Stepwise changes to a minibinder against bacterioferritin

The target is bacterioferritin (cytochrome b1) from Clostridia.

Target sequence: MNTTKAPIEELNAYLKGEYMAIDSYKKYINKATDPAVKADLECILQDHTRHAQLIADRIRQLGGEPAQSVDLMGKMGQLMNSIKNITEKSDVEICQEACYWEEQGSKMGMEVVKGDLDPTSCALIKDIYAKDMEHIDKLKKHIEYKNL

Starting binder sequence: DDDDDDDDDDEERRRKRKIIIKSFELIFFVFFIMVNGGDDIDPDGVKELIDEMIEAVKNGDFEGYDETVDKILKAIQ

Computed backbone of the complex, before any changes:
């Protein structure tokens, strides 16, 4: 029975997601105005940064090559030259967007876990999922408070 | 027998694995697009398409997946 696989492609998809989240949270922090919102976004950014490191390390442990942030961000920069106009966003809109994307990333993370991940990689993704749920809770508090 | 591989089961597994990977990458690519631009993008429309894509992944609906991905890519252009 093949219960252990080397899920390099899945972990690299996760890692690319973490790199994009890191870049996005940096921009959200720069745009946010409420110090309480900025502080929570910074905590979330630190968690995503640590998760990227853990995923990259796991990929190396499995004998794989982790995706490079510089290469990914360079490619995204080229695509963004075709898309203009930086969107102005309120703190509530920032938190709503971040919350939505944390939720979607979490849903897809569970689909990755349902695939035949090795137990160590599965445990890592489940730990990341638990932190993503904490991020969602933080963001929702700003949505409900500010939205009313 | 430990060497008993079902080719159909493995092929289905590989197809679903590929759409899971593509979906994950697309979700975060769209996130990046929405953060860095997209003043002319309908965020509610894009979110509905992302939700539809995730449902197709969960159900193993490969044809619905391909159609939805095409719609997402057009929506963020």
């Amino acid at each position: 029975m093949n219960t252990t696989k080397a899920p390099i492609e899945e972990l690299n998809a996760y890692l690319k997601g973490e790199y994009m989240a890191i870049d996005s949270y940096k921009k959200y922090i720069n745009k946010a105005t409420d110090p309480a919102v900025k502080a929570d976004l910074e905590c979330i950014l630190q968690d995503h940064t640590r998760h990227a490191q853990l995923i990259a390390d796991r990929i190396r442990q499995l004998g794989g090559e982790p995706a490079q942030s510089v290469d990914l961000m360079g490619k995204m920069g080229q695509l963004m030259n075709s898309i203009k106009n930086i969107t102005e966003k309120s703190d509530v809109e920032i938190c709503q967007e971040a919350c939505y994307w944390e939720e979607q990333g979490s849903k897809m993370g569970m689909e990755v876990v349902k695939g035949d991940l090795d137990p160590t990689s599965c445990a890592l993704i489940k730990d990341i999922y638990a932190k993503d749920m904490e991020h969602i809770d933080k963001l929702k508090k700003h949505i409900e408070y500010k939205n009313l | 027998d430990d060497d008993d591989d079902d080719d159909d089961d493995d092929e289905e597994r590989r197809r679903k694995r590929k759409i899971i990977i593509k979906s994950f990458e697309l979700i975060f690519f769209v996130f990046f697009i929405m953060v860095n631009g997209g003043d002319d993008i309908d965020p509610d429309g894009v979110k509905e398409l992302i939700d539809e894509m995730i449902e197709a992944v969960k159900n193993g609906d490969f044809e619905g997946y391909d159609e939805t991905v095409d719609k997402i890519l057009k929506a963020i252009q």

All structures and effects described here are model predictions, and none has been checked by experiment.

1. The binder first receives p.Val30Phe + p.Gly37Ser + p.Lys58His. Val30 rests on target Trp101, Gly37 skims a target loop, and Lys58 meets target Glu111. The modelled interaction gets weaker, so the starting design remains the parent. Phe30 keeps its partner, and hydrogen bonds form to target Thr87 and Glu111, but binder Phe24, Phe28 and Ile33 lose packing. The added bulk may unseat their helix.

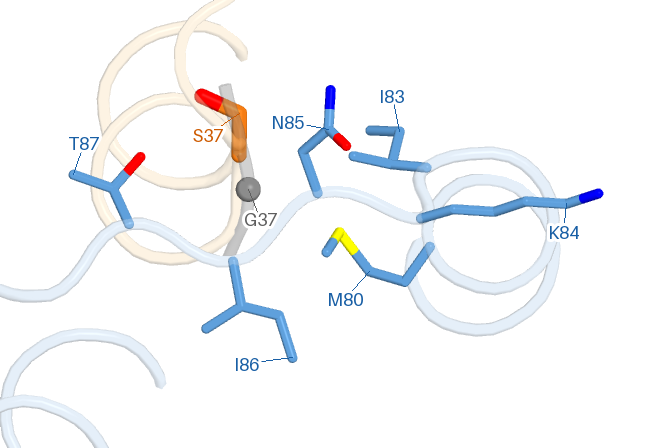
p.Gly37Ser near target Asn85 and Thr87, with the old residue gray, the new one orange and the target's residues blue. Throughout, dashed lines are the polar contacts of just the one model drawn; only those that persist from model to model count as bonds in the text.

2. In p.Ile50Val + p.Asp51Ser + p.Ile76Ser, the original Ile50 touches target Trp101, Asp51 hydrogen-bonds to target Tyr100, and Ile76 makes no lasting target contact. This variant is expected to be a weaker binder. Val50 and Ser51 preserve those interactions, so the contacts do not explain the decline.

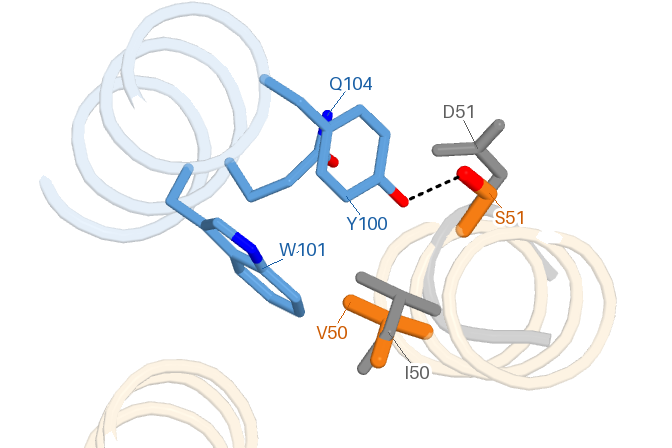
p.Ile50Val + p.Asp51Ser beside target Tyr100 and Trp101.

3. Next comes p.Phe29Tyr + p.Asp39Glu + p.Ile54Leu. Phe29 lies against target Met76 and Leu79, Asp39 grazes target Asn85 and Thr87, and Ile54 covers target Gln104 and Met108. The modelled interaction weakens. Glu39 hydrogen-bonds to target Asn85, but Tyr29 loses target Leu79 and Leu54 loses target Gln104, suggesting that poorer packing outweighs the new bond.

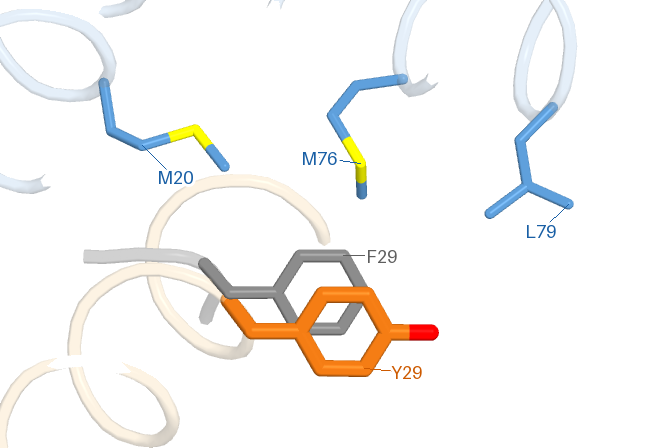
p.Phe29Tyr with target Met76 and Leu79.

4. The replacements p.Ile21Asn + p.Ser23Phe + p.Asp51Met alter Ile21, which lies on target Glu9 and Glu10, Ser23 on target Met108, and Asp51, bonded to target Tyr100. A far weaker binder is expected. The complex cannot be placed reliably, leaving no new contacts to interpret.

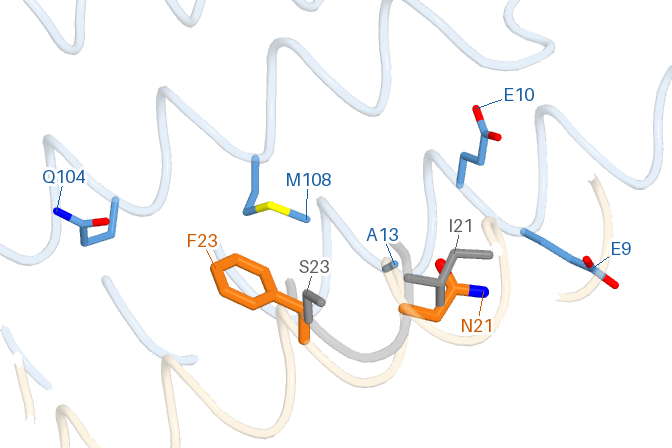
p.Ile21Asn + p.Ser23Phe near target Glu9, Glu10 and Met108.

5. This step makes p.Arg17Lys + p.Ser23Glu + p.Phe28Tyr. Arg17 forms salt bridges with target Glu9 and Glu10, Ser23 touches target Met108, and Phe28 covers target Gly17, Met20 and Gly105. The modelled interaction gets weaker. Glu23 and Tyr28 keep their partners, while Lys17 turns toward target Asp116 and nearby backbone, perhaps a poor trade for the original salt bridges.

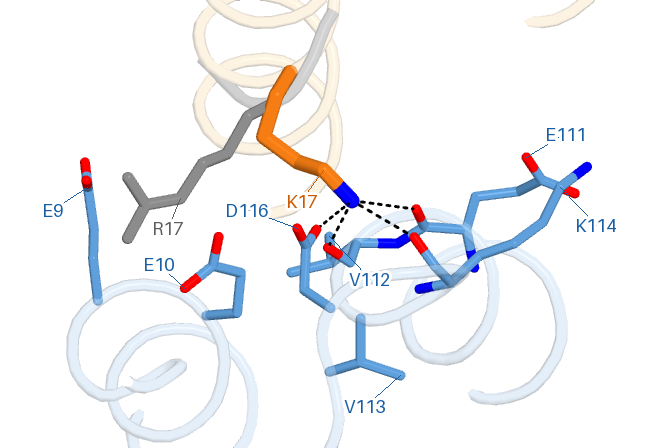
p.Arg17Lys among target Glu9, Glu10 and Asp116.

6. Before p.Ile20Leu + p.Gly38Leu + p.Asp39Glu, Ile20 contacts target Met108, Glu111 and Val112, while Gly38 and Asp39 brush the target loop around Asn85. The result is expected to be a weaker binder. Leu38 finds little to hold, and Glu39 leans on target Asn85. Binder Leu20 and Ser23 both lose target Met108, so reduced cover of that hydrophobic side chain may be the cost.

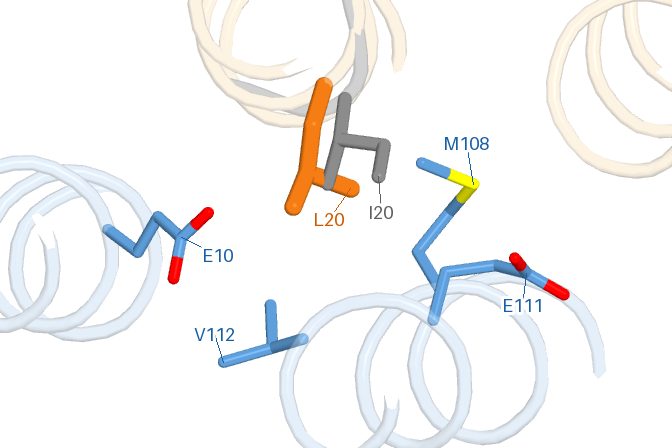
p.Ile20Leu beside target Met108, Glu111 and Val112.

7. The parent, still the starting design, takes p.Phe31Gln + p.Ile33Leu + p.Lys58Gln. Phe31 sits among target Ala21, Ser24, Tyr28 and Trp101, Ile33 meets target Ile83, and Lys58 meets target Glu111. The modelled interaction gets much stronger, and this becomes the parent. Gln31 hydrogen-bonds to target Ser24 while staying against Trp101, and Leu33 and Gln58 keep their partners. Binder Lys16 gains a salt bridge to target Glu111, although binder Glu25 loses one to target Lys16. A slim amide may suit the partly polar pocket better than a ring, but its contribution is not isolated.

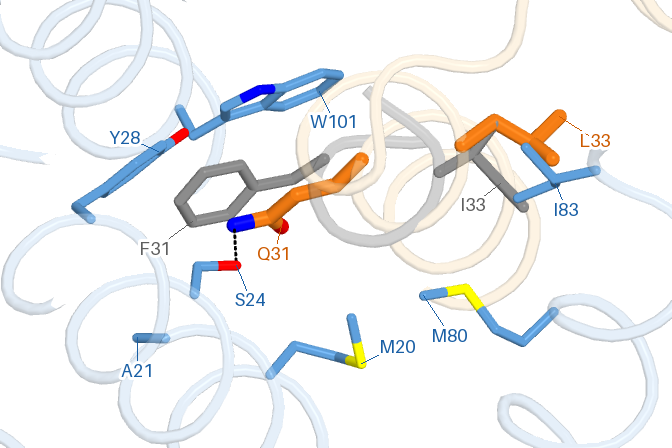
p.Phe31Gln + p.Ile33Leu with target Ser24, Ile83 and Trp101.

8. Now consider p.Asp10Tyr + p.Leu33Val + p.Lys47Tyr. Asp10 has no stable target partner, Leu33 touches target Ile83, and Lys47 engages target Tyr100. The modelled interaction becomes weaker. Tyr10 stays unengaged, Tyr47 adds target Trp101, and Val33 switches to target Met80. Binder Met34 and Val35 lose backbone hydrogen bonds to the target, possibly because the end of their helix shifts.

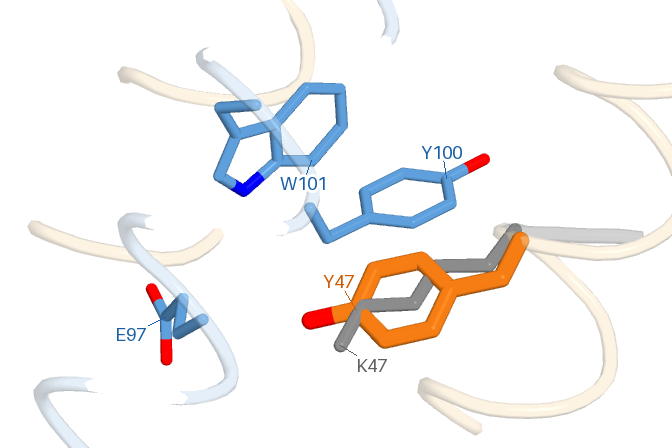
p.Lys47Tyr near target Tyr100 and Trp101.

9. With p.Ile20Val + p.Ile27Met + p.Gly38Ala, the residues replaced are Ile20 on target Met108 and Glu111, Ile27 on target Trp101 and Met108, and Gly38, loosely beside target Ile83 and Asn85. This design is expected to be a stronger binder and becomes the parent. Val20 retains target Met108, Met27 adds target Gln104, and Ala38 settles on target Ile83. Binder Arg17 also gains a salt bridge to target Glu10. Flexible methionine and alanine's added methyl plausibly improve the fit together.

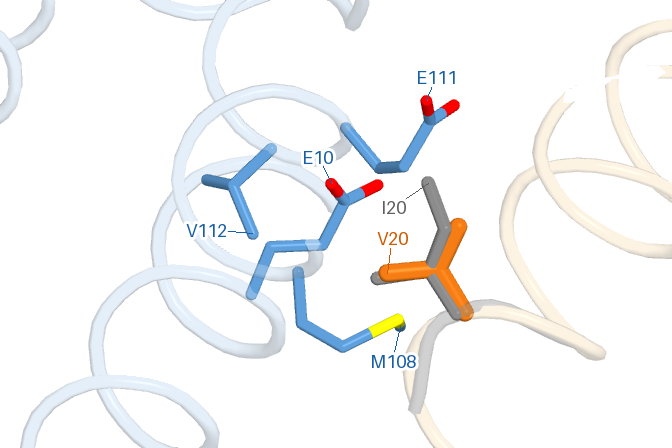
p.Ile20Val beside target Met108 and Glu111.

10. The next combination is p.Phe28Tyr + p.Ala38Val + p.Asp51Trp. Phe28 rests on target Lys16, Gly17 and Met20, Ala38 touches target Ile83, and Asp51 bonds to target Tyr100. The modelled interaction gets much weaker. Tyr28 hydrogen-bonds to target backbone, Val38 adds target Met80, and Trp51 moves to target Lys107. Losing the bond to target Tyr100 and accommodating larger side chains may both hurt.

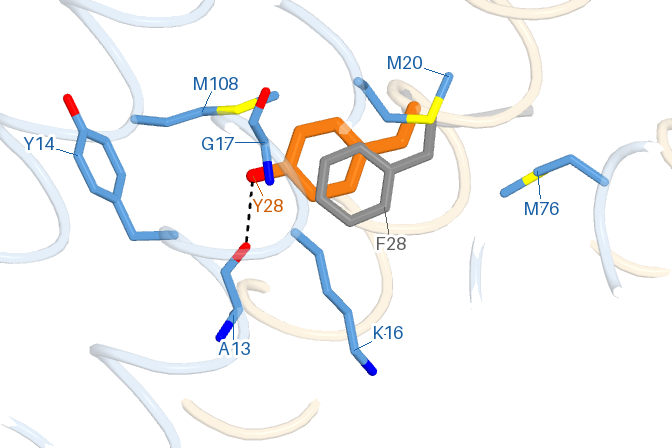
p.Phe28Tyr against target Ala13, Gly17 and Met20.

11. In p.Phe28Trp + p.Gln31Leu + p.Ile54Tyr, the parent's Phe28 lies over target Gly17, Gln31 bonds to target Ser24, and Ile54 spans target Gln104, Lys107 and Met108. The variant is expected to be a much weaker binder. Trp28 reaches no new partner, Tyr54 loses target Gln104, and the Leu31 side chain cannot hydrogen-bond. This fits a preference for polarity at position 31, though the larger rings could also contribute.

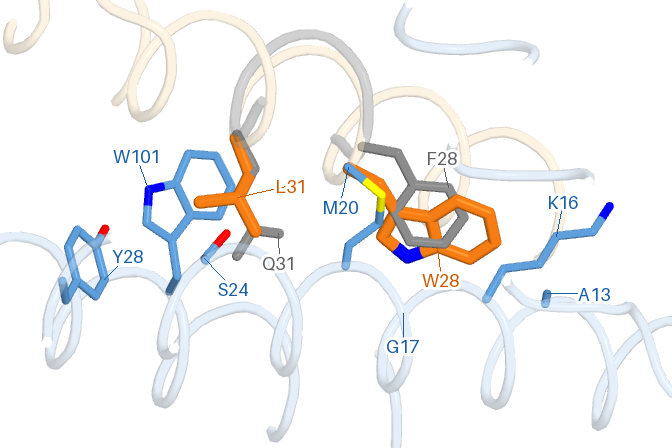
p.Phe28Trp + p.Gln31Leu with target Gly17, Ser24 and Trp101.

12. This step introduces p.Met27Phe + p.Phe29Tyr + p.Phe32Trp. Met27 contacts target Trp101, Gln104 and Met108; Phe29 contacts target Lys75, Met76 and Leu79; and Phe32 contacts target Met20, Met76, Leu79 and Met80. The modelled interaction weakens sharply. Phe27 exchanges target Met108 for Gly105, Tyr29 loses target Lys75, and Trp32 loses target Leu79. These surfaces probably leave little room for extra bulk.

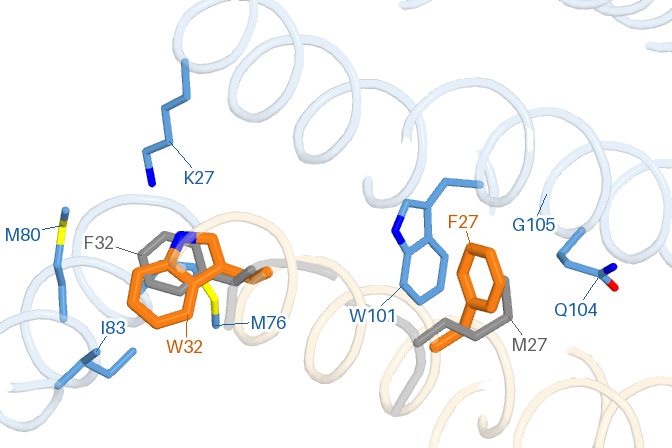
p.Met27Phe + p.Phe32Trp near target Met76, Met80 and Trp101.

13. The set p.Arg13Ser + p.Phe32Leu + p.Lys47Leu changes Arg13, paired with target Asp116, Phe32 among the target methionines, and Lys47 on target Tyr100. A much weaker binder is predicted, with no dependable bound arrangement. Removing a salt bridge and a broad aromatic contact could be responsible, but this is only an inference from the parent.

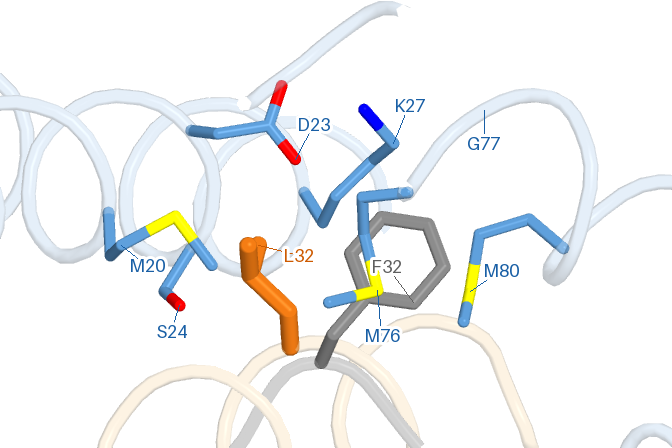
p.Phe32Leu among target Met20, Met76 and Met80.

14. Ahead of p.Phe28Tyr + p.Ile50Met + p.Ile54Ala, Phe28 covers target Lys16, Gly17 and Met20, Ile50 only skims target Tyr100 and Gln104, and Ile54 spans target Gln104, Lys107 and Met108. The modelled interaction gets weaker. Tyr28 bonds to the backbone of target Ala13 but trades Met20 for Leu72, and binder Met50 reaches target Trp101. Ala54 hardly reaches the target, so lost hydrophobic packing is a likely factor.

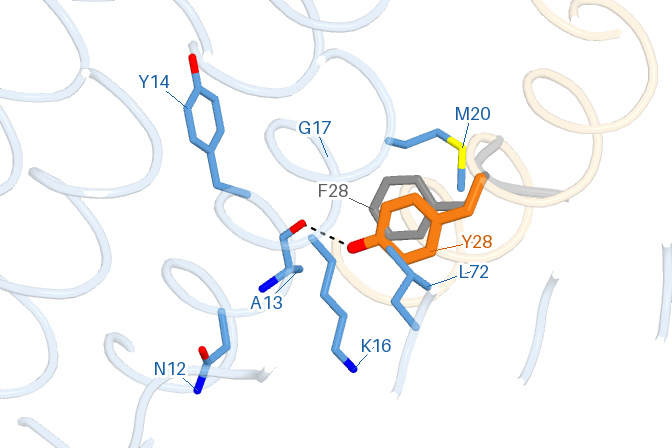
p.Phe28Tyr with target Ala13, Met20 and Leu72.

15. Here the replacements are p.Arg17Gln + p.Val30Thr + p.Ile54Glu. Arg17 pairs with target Glu10 and bonds to the Glu111 backbone, while binder Val30 touches target Trp101 and Ile54 covers the patch around target Met108. The outcome is a far weaker modelled interaction. Neutral Gln17 hydrogen-bonds to target Asp116, Thr30 keeps its partner, and Glu54 retains only target Lys107. The missing salt bridge and added polarity at packing sites probably both count.

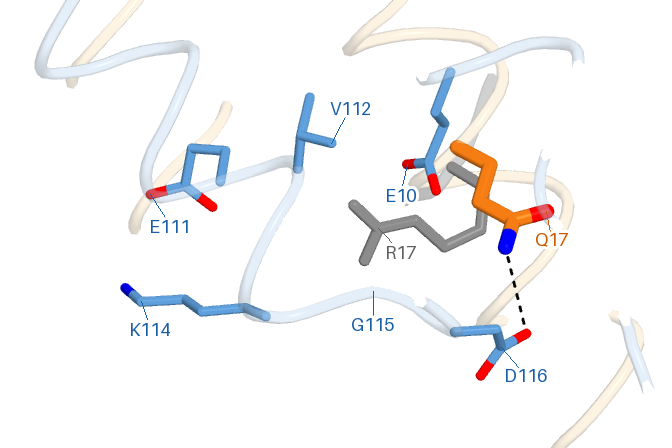
p.Arg17Gln near target Glu10, Glu111 and Asp116.

16. In p.Gln31Arg + p.Ile50Val + p.Ile54Val, the old Gln31 bonds to target Ser24, Ile50 skims target Tyr100, and Ile54 touches target Gln104, Lys107 and Met108. The modelled interaction is essentially unchanged, and the parent stays. Arg31 preserves the hydrogen bond, Val50 meets target Tyr100 and Trp101, and Val54 keeps target Lys107 and Met108. Retaining the polar contact and branched hydrophobic packing may be enough.

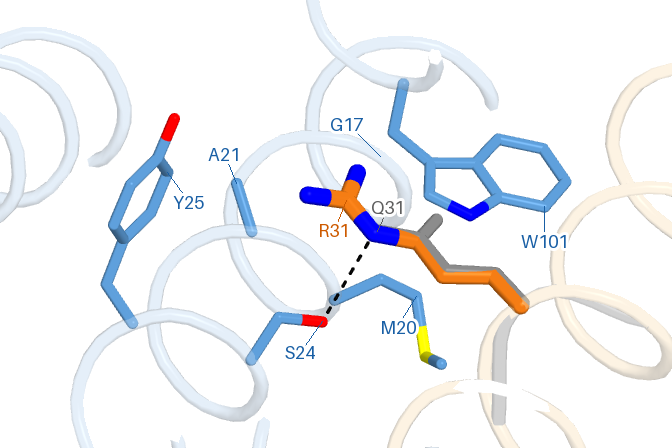
p.Gln31Arg beside target Met20, Ser24 and Trp101.

The best design overall comes from step 9 and carries p.Ile20Val + p.Ile27Met + p.Phe31Gln + p.Ile33Leu + p.Gly38Ala + p.Lys58Gln. It is expected to be a much stronger binder than the starting design.

Final binder sequence: DDDDDDDDDDEERRRKRKIVIKSFELMFFVQFLMVNGADDIDPDGVKELIDEMIEAVQNGDFEGYDETVDKILKAIQ

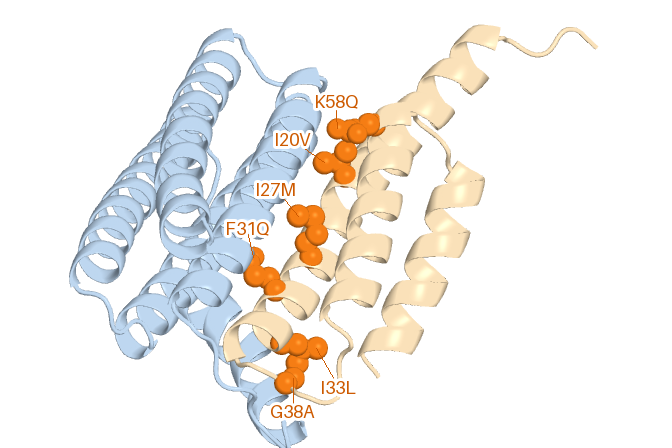
The final complex, with the target pale blue, the binder pale orange and side chains that differ from the start as orange spheres.

For this target, the predictions favor a mostly hydrophobic first helix, with binder Val20, Phe24 and Met27 covering target Met108, Phe28 lying over target Gly17, and Phe29 and Phe32 meeting target Met76 and Leu79. Within that face, they favor glutamine or arginine at position 31, long enough to pack and able to hydrogen-bond to target Ser24. Around it, the favored binder has Arg13 and Arg17 facing acidic target residues, a small Ala38 against target Ile83, Asp51 bonded to target Tyr100, and isoleucine or valine at position 54.

The predictions disfavor designs with larger rings at binder positions 28, 29 or 32, a purely hydrophobic residue at 31, or a replacement for Arg17 or Asp51. New hydrogen bonds often fail to compensate for lost packing. Because every step combines replacements, each of these single-position preferences remains an inference.